Designing a minibinder against a strand of SecB

An exposed β-strand poses a double chemical problem: its backbone needs hydrogen-bond partners in register, and its mixture of charged and hydrophobic side chains needs compatible neighbours. Here the strand belongs to the protein-export protein SecB from Psittacicella. All structures and binding effects below are computed, with nothing measured experimentally.

Target sequence: MIMSEQQTTVELNIHRVYTKDLSFDFNEKNLPVNASAEENAKATEVGFAVDVQVQDLQQDDLVDINVFLNLVIGPRENPVVKFEIVQGAIYVCRGLPDDVKPQALYFDAASTVWSYITSKLDKLLLRSGMPPLYLGTQNFRAIFQETLAQRQAQAQAQQQA

Starting minibinder, 80 residues: GYVPAEELEAELYRLAEEYGVEVEPGGIVVVAVDLDPENMTYHYEVEIVLPSGDYVRRVFIESNDPDIVRRRVAEFLDEQ

Structure prediction before any mutation:
């Protein structure tokens, strides 16, 4: 807990939130018609992947955080929906100790950015006549650790190639 | 950067012919291009009417980079 009336100010505030890139592709042809329960389940099966990237801008304590979502509804060969988004935010990040900063940026800020992604996804689903998915909160701690492990494995593979 | 709707439509028709994708005359329409004034980012809504006119493909793109917009457009038709 950091606060004094006249001393160091701890800040973690949204400076700006914006969509950097978005692509939503709804293909009505791939919706099932007169399908069995098994066919309907496959045609509406949801798969997605989430990634987080954070970069200090080295300017005015600004930090750029980007949350990536790649989502498919239906078979990857014939998707009903294909959705890709990069949702960005610039945060002012001051006065956080080095051991607290990753939690604040990757867990709290990423969750805030994620809410913007789920709102956009559900709005576009509704505009296409699809029900909203209401994707829940994500475990950004686990996502960060998995992403770090994958990047470390890729770096090792490139060094050994 | 902005991509005019008529240029995007023309490019979609050209790519459909290149990829052998059948579309009806007038079946590719850029429905809306909106500027988000807070982000200065353009939102594109494209409808593509597939053969028979019974099916609609809806594509939404949001970007301020014309190269990304054109790439997204090409990706949609290449997957037909």
């Amino acid at each position: 807990m950091i606060m004094s009336e006249q001393q160091t100010t701890v800040e973690l505030n949204i400076h700006r939130v914006y969509t950097k890139d978005l692509s939503f592709d709804f293909n009505e042809k791939n919706l099932p018609v007169n399908a069995s329960a098994e066919e309907n389940a496959k045609a509406t099966e949801v798969g997605f992947a989430v990634d987080v990237q954070v970069q200090d801008l080295q300017q005015d304590d600004l930090v750029d955080i980007n949350v990536f979502l790649n989502l498919v509804i239906g078979p990857r060969e014939n998707p009903v929906v294909k959705f890709e988004i990069v949702q960005g935010a610039i945060y002012v990040c001051r006065g956080l100790p080095d051991d607290v900063k990753p939690q604040a940026l990757y867990f709290d800020a990423a969750s805030t950015v994620w809410s913007y992604i789920t709102s956009k996804l559900d709005k576009l689903l509704l505009r296409s006549g699809m029900p909203p998915l209401y994707l829940g909160t994500q475990n950004f701690r686990a996502i960060f650790q998995e992403t770090l492990a994958q990047r470390q494995a890729q770096a090792q593979a490139q060094q050994q190639a | 950067g902005y991509v005019p709707a008529e240029e995007l439509e023309a490019e979609l028709y050209r790519l459909a012919e290149e990829y052998g994708v059948e579309v009806e005359p007038g079946g590719i329409v850029v429905v809306a291009v909106d500027l988000d004034p807070e982000n200065m980012t353009y939102h594109y809504e494209v409808e593509i009417v597939l053969p028979s006119g019974d099916y609609v493909r809806r594509v939404f793109i949001e970007s301020n980079d014309p190269d990304i917009v054109r790439r997204r457009v090409a990706e949609f038709l290449d997957e037909q």

Initially, the binder's third strand pairs with the target, using Val56, Arg58, Phe60 and Glu62 to make backbone hydrogen bonds with target Glu28, Phe26, Phe24 and Leu22. Each variant is compared with the parent, meaning the best design so far. Edits always refer to the binder.

1. H43Q, R58V, R72L and E79D. His43 grazes target Arg127, Arg58 pairs with target Phe26, Arg72 forms salt bridges with target Asp21 and Glu84, and Glu79 bridges to target Lys82. Predicted affinity decreases. No reliable pose emerges, but leucine cannot replace the Arg72 salt bridges, which may contribute.

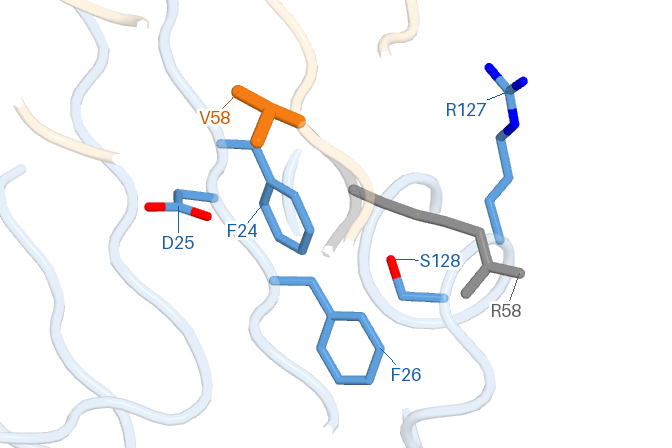
R58V laid onto the parent's pose, with the old side chain gray, the new one orange, and target Phe24, Asp25, Phe26, Arg127 and Ser128 blue. The close-ups each come from a single predicted structure, whose polar contacts are dashed; the text counts only contacts that most of the models share.

2. E45Q, L50V, R58A and E79K. Glu45 and Glu79 form salt bridges with target Arg127 and Lys82, while Leu50 and Arg58 rest against target Lys29 and Phe26. This variant is expected to be a weaker binder. Its placement is uncertain; removing two acids and trimming two packing side chains could both cost something.

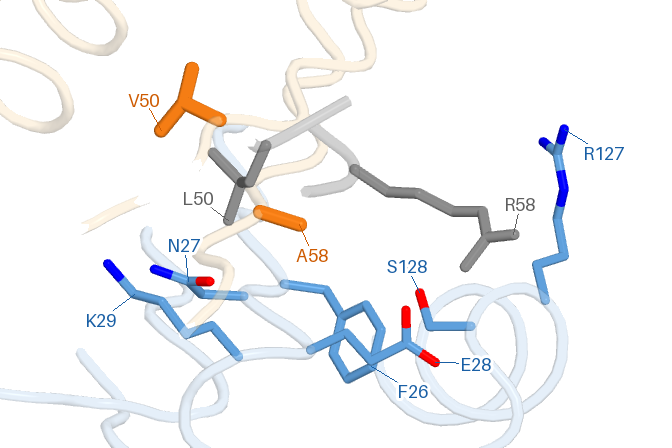
R58A and L50V laid onto the parent's pose, near target Phe26 to Lys29, Arg127 and Ser128.

3. E47A. Glu47, on the binder's second strand, has no persistent target contact. Predicted affinity increases greatly, and this becomes the parent. Ala47 has no persistent contact either. Elsewhere, binder Val59 now meets target Asp25, while some packing against target Glu28 and Thr19 disappears. These shifts do not explain so large a gain.

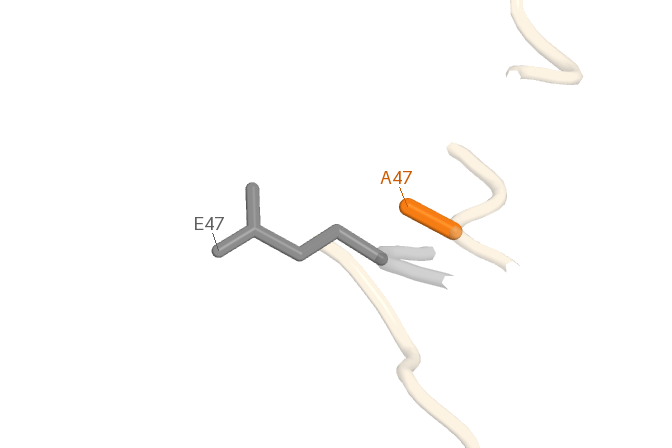
E47A, with no target residue close enough to draw.

4. Y55H, R57M, E62Q and R71H. Tyr55 leans on target Lys29, and Arg57, Glu62 and Arg71 form salt bridges with target Asp25, Lys120 and Asp21. The set is predicted to impair binding severely. The binder adopts a different pose, with His55 and Met57 near target Asp51 and Gln62 pairing with target Val46. Losing those charge pairs plausibly removes its preference for the original site.

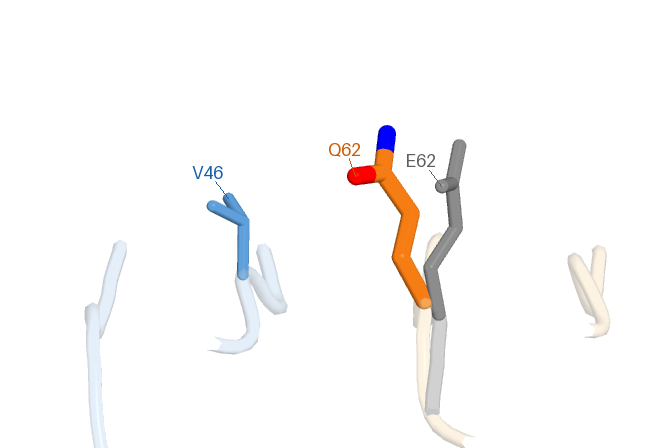
E62Q beside target Val46, with the parent laid onto the variant's pose.

5. R57I, R58L, I61Y and R71K. Arg57 and Arg71 bridge to target Asp25 and Asp21; in this parent, Arg58 only skims target Phe24 to Phe26, and Ile61 skims target Leu22. The variant comes out far behind in the prediction, with no dependable pose. Exchanging arginines for hydrophobic residues probably suits this acidic stretch poorly.

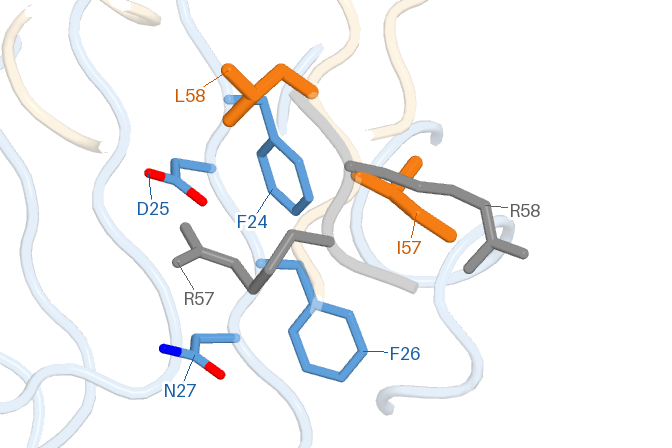
R57I and R58L laid onto the parent's pose, along target Phe24 to Asn27.

6. F60Y. Phe60 pairs with the backbone of target Phe24 and nestles against target Phe24, Leu124 and Arg127. Predicted affinity is essentially unchanged, so the parent stays. Tyr60 keeps the backbone bond and the Leu124 contact but loses the other packing, suggesting that the hydroxyl offers no net advantage.

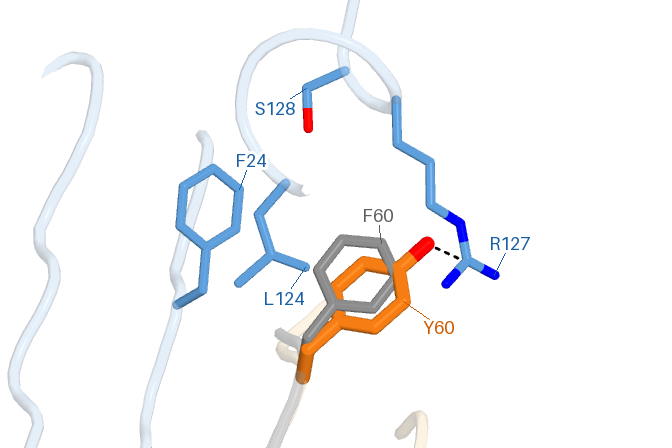
F60Y among target Phe24, Leu124, Arg127 and Ser128.

7. N39Q, E45G, F60D and E79P. Asn39 hydrogen-bonds to target Gln87, Glu45 bridges to target Arg127, and Phe60 covers target Phe24 and Leu124. Glu79 bridges to target Lys82 but also lies near the like-charged target Asp25. Together the edits are predicted to improve binding, and all carry forward. Gln39 reaches target Val17 and Tyr18 and hydrogen-bonds to Thr19 and Gln87. Asp60 retains the backbone pairing and the Leu124 contact, while Gly45 and Pro79 make no lasting contacts. The added loop contacts and relief of repulsion may outweigh the lost ring and salt bridges, though no edit is isolated.

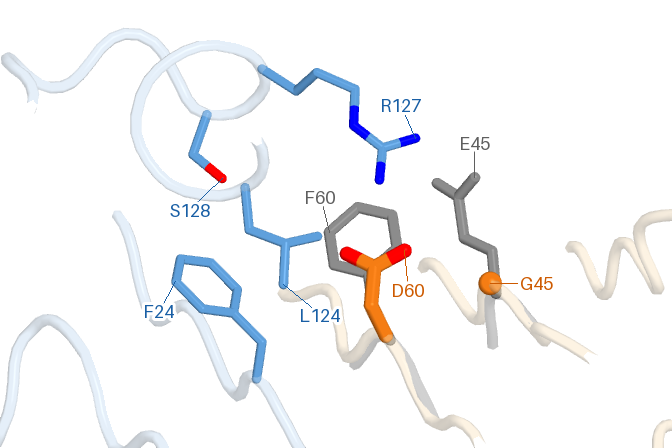
F60D and E45G near target Phe24, Leu124, Arg127 and Ser128.

8. M40E, R57Y, I61Y and R72K. Met40 has no regular target partner, Ile61 brushes target Leu22, Arg57 bridges to target Asp25, and Arg72 to target Asp21 and Glu84. Predicted affinity decreases sharply. The binder cannot be placed reliably. Tyrosine lacks the charge of Arg57, and lysine may span two acids less well than arginine does.

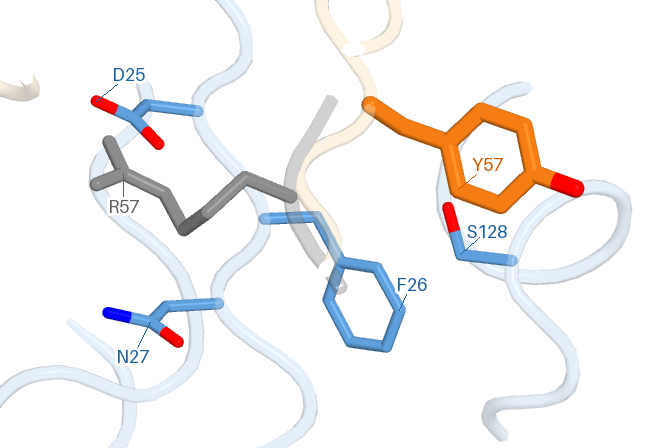
R57Y laid onto the parent's pose, beside target Asp25, Phe26, Asn27 and Ser128.

9. V56A, V59I, D60N and S63E. Val56 lightly touches target Asn27 to Lys29, Val59 sits against target Phe24 and Asp25, Asp60 pairs with target Phe24, and Ser63 hydrogen-bonds to the backbone of target Lys20. This is expected to be a much weaker binder. No convincing pose results. One possibility is that Glu63 sacrifices the serine's bond while bringing negative charge toward target Asp21.

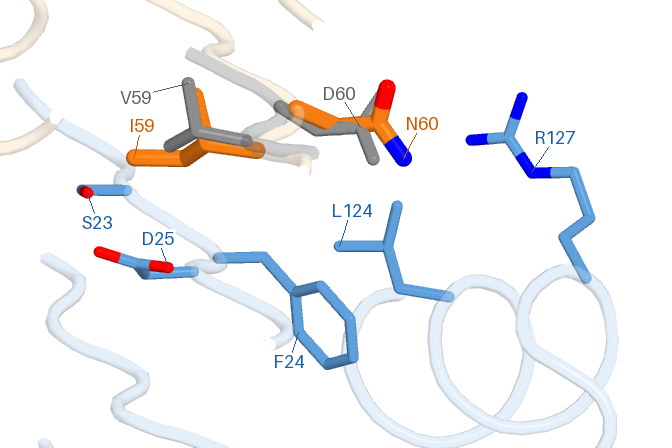
D60N and V59I laid onto the parent's pose, near target Ser23 to Asp25, Leu124 and Arg127.

10. Q39N, S52Q, D60F and F76K. Gln39 engages target Val17 to Thr19 and Gln87, Ser52 has no stable contact, Asp60 meets target Phe24 and Leu124, and Phe76 rests on target Asp25. The combination is predicted to boost binding and becomes the parent. Asn39 gives up the glutamine's contacts, but Phe60 again packs against target Phe24, Leu124 and Arg127. Gln52 reaches target Lys29, Lys76 forms a salt bridge with target Asp25, and binder Asp36 gains one with target Arg16. Restored hydrophobic packing and better charge matching probably share the credit.

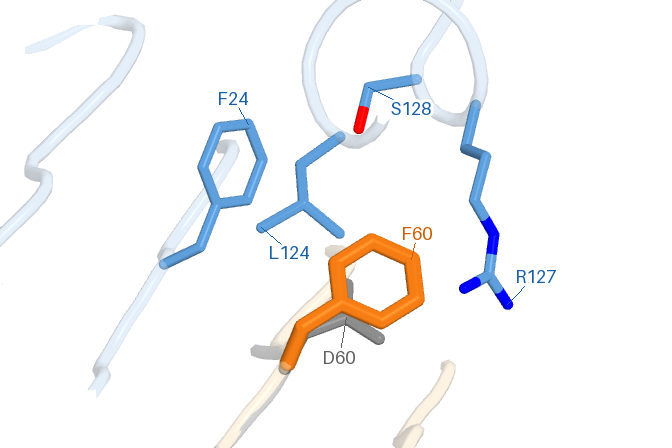
D60F among target Phe24, Leu124, Arg127 and Ser128.

11. L35F, A47I, Y55F and N64F. Leu35 grazes target Val17 and Tyr18, Ala47 grazes target Arg127, Tyr55 lies on target Glu28 and Lys29, and Asn64 pairs with the backbone of target Thr19. The variant comes out behind in the prediction. Phe35 and Ile47 make no lasting contact, and Phe55 packs as before. Phe64 meets target Tyr18 but loses the backbone bond, and binder Ile68 and Arg71 lose their hold on target Asp21. This end of the interface may be loosening.

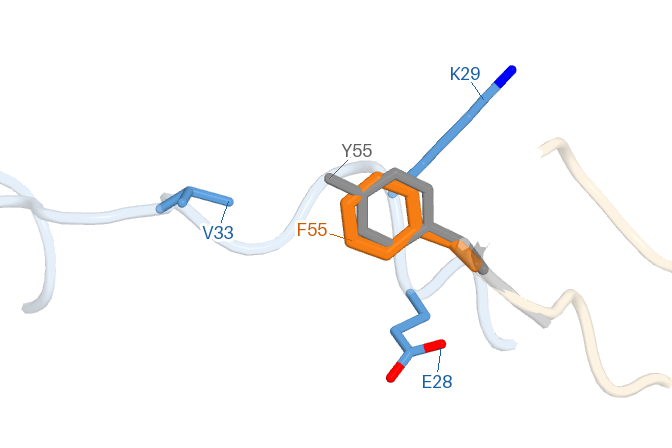
Y55F beside target Glu28, Lys29 and Val33.

12. H43M. His43 rests against target Thr19. The prediction shows no appreciable change, and the edit is not kept. Met43 touches target Tyr18 as well as Thr19, but this extra contact from a flexible side chain apparently adds little.

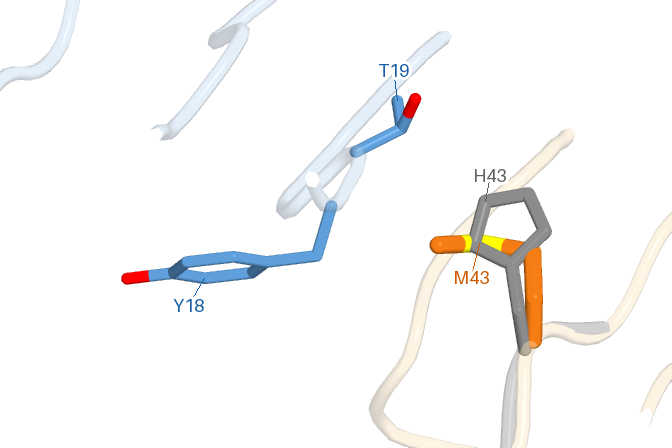
H43M beside target Tyr18 and Thr19.

13. Y55F, now alone. Tyr55 lies across target Glu28 and Lys29. Predicted affinity holds level, and the parent stays. Phe55 keeps both contacts, so the hydroxyl seems dispensable and the loss in variant 11 probably comes from its other edits.

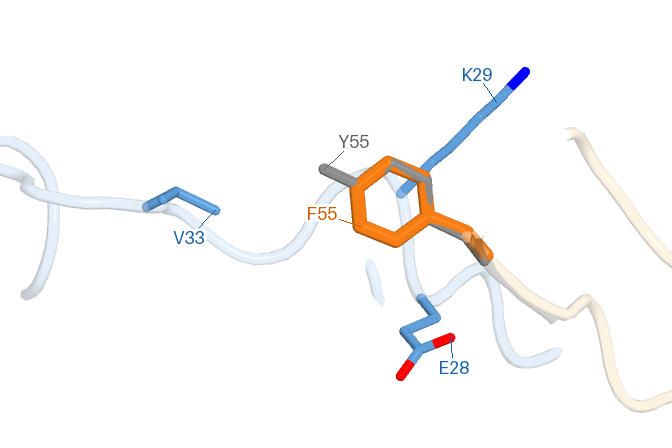
Y55F with target Glu28, Lys29 and Val33.

14. D36Q, E62D, S63Q and N64Q. Asp36 and Glu62 bridge to target Arg16 and Lys120, while Ser63 and Asn64 bond to the target backbone at Lys20 and Thr19. These edits are predicted to diminish binding. All those interactions vanish, although Asp62 still pairs with target Leu22 and Gln63 finds target Asp21. Binder Phe60 also loses some of its original packing. Aspartate may be too short to reach Lys120, so conserving charge need not conserve a salt bridge.

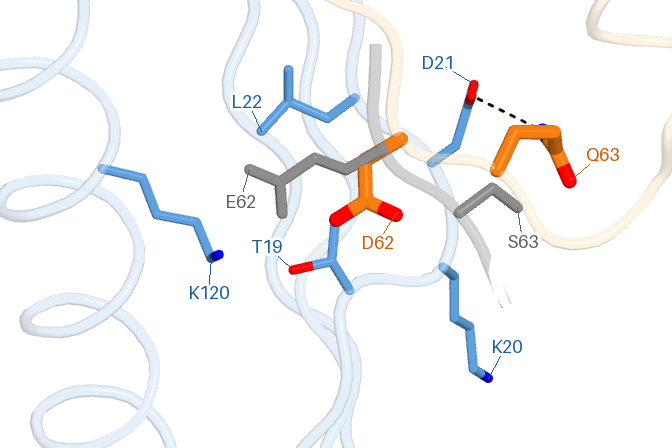
E62D and S63Q near target Thr19 to Leu22 and Lys120.

15. D54E. Asp54, in a binder loop, makes only glancing contact with target Glu28. The variant ties with the parent in the prediction and is set aside. Glu54 is equally peripheral, which likely explains why its length matters little.

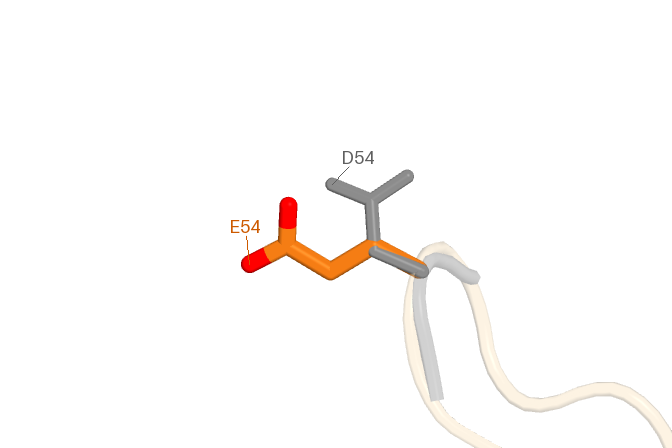
D54E, with no target residue near enough to be shown.

16. R57K, R58E, E62K and K76Q. Arg57 and Lys76 both bridge to target Asp25, Arg58 contacts target Phe26 and Ser128, and Glu62 bridges to target Lys120. Predicted affinity decreases steeply. There is no trustworthy pose, but in the parent's arrangement Lys62 would face another lysine and target Asp25 would lose a positive partner, both plausible penalties.

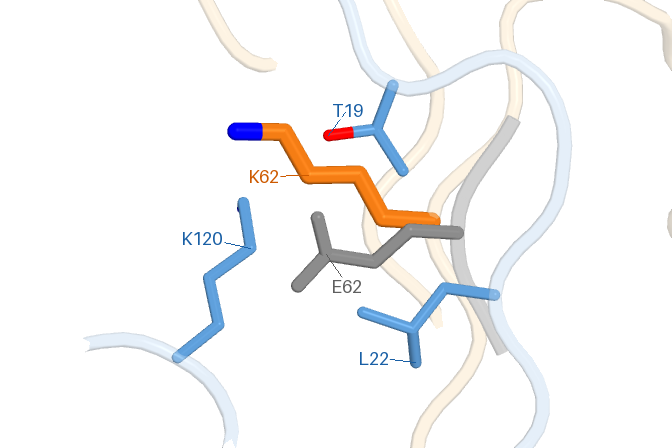
E62K laid onto the parent's pose, near target Thr19, Leu22 and Lys120.

17. Q52D. Gln52 leans against target Lys29. Predicted binding is about the same, so glutamine stays. Asp52 adds a salt bridge with that lysine, and binder Lys76 gains a hydrogen bond to target Ser23. The new charge pair may only just repay the cost of shedding water.

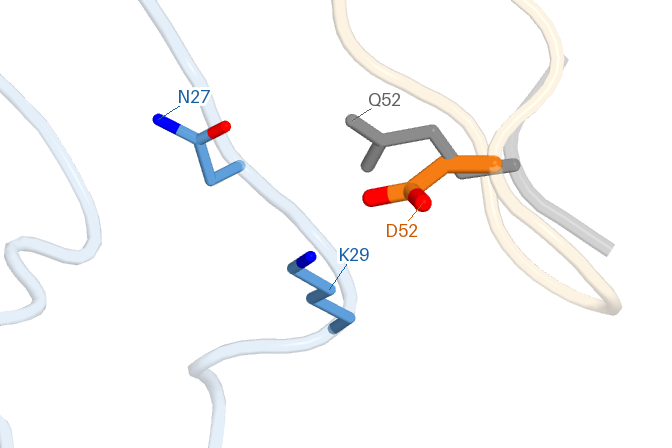
Q52D beside target Asn27 and Lys29.

18. T41L, Q52D, I61L and N64E. Thr41 and Ile61 brush target Arg16 and Leu22, Gln52 touches target Lys29, and Asn64 pairs with target Thr19. The result is expected to be a weaker binder. Leu41 remains marginal, Asp52 again bridges to target Lys29, and Leu61 meets target Ser23. Glu64 loses the backbone pairing, and binder Ser63 and Ile68 lose contacts with target Lys20 and Asp21. Since Q52D alone is neutral, disruption around binder position 64 is a reasonable suspect.

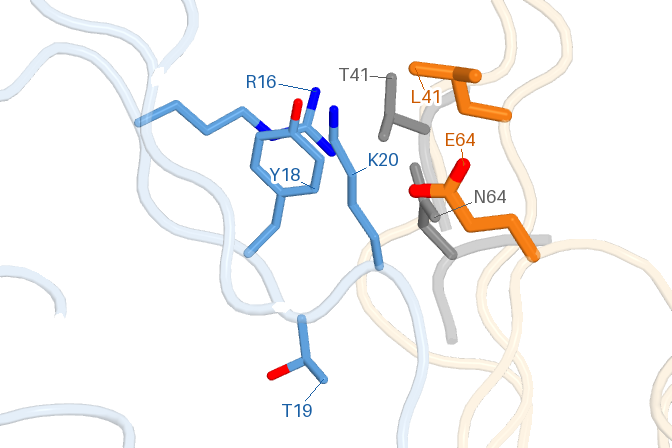
N64E and T41L near target Arg16, Tyr18, Thr19 and Lys20.

The best design overall is variant 10, which differs from the start by E45G, E47A, S52Q, F76K and E79P. It is expected to be a much stronger binder than the start, and its interface is modelled with confidence.

Final sequence: GYVPAEELEAELYRLAEEYGVEVEPGGIVVVAVDLDPENMTYHYGVAIVLPQGDYVRRVFIESNDPDIVRRRVAEKLDPQ

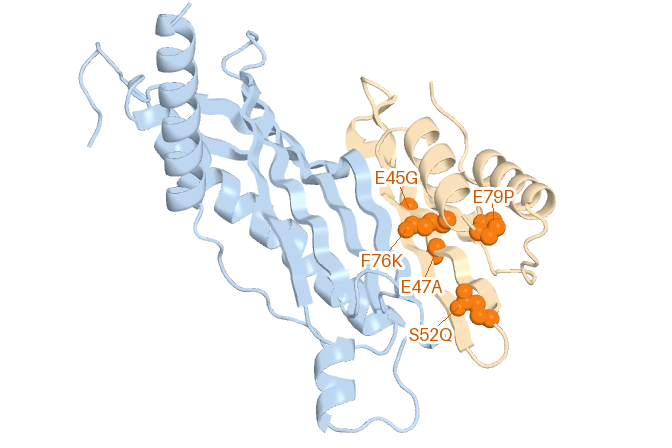
The final complex, with the target pale blue, the binder pale orange, and side chains that differ from the start as orange spheres.

For this target, the predictions favor continuous strand pairing, with binder positions 56, 58, 60, 62 and 64 bonded to the target backbone from Glu28 to Thr19. They also favor matched charges around that strand: binder Arg57 and Lys76 at target Asp25, Arg71 and Arg72 at target Asp21, Glu62 at target Lys120, and Asp36 at target Arg16. Phenylalanine at binder position 60 fits the patch around target Phe24 and Leu124, although tyrosine does about as well and aspartate is tolerated in one combination. Either phenylalanine or tyrosine serves at position 55, and alanine is strongly preferred to glutamate at 47, for reasons the contacts leave open.

The predictions argue against replacing binder Arg57, Arg58, Glu62, Arg71 or Arg72, and against putting larger residues in place of Ser63 and Asn64. Every such variant falls behind, though always with several edits at once. Extra contacts at peripheral positions 43 and 52 bring no clear predicted gain, so preserving the backbone pairing and its flanking salt bridges takes priority.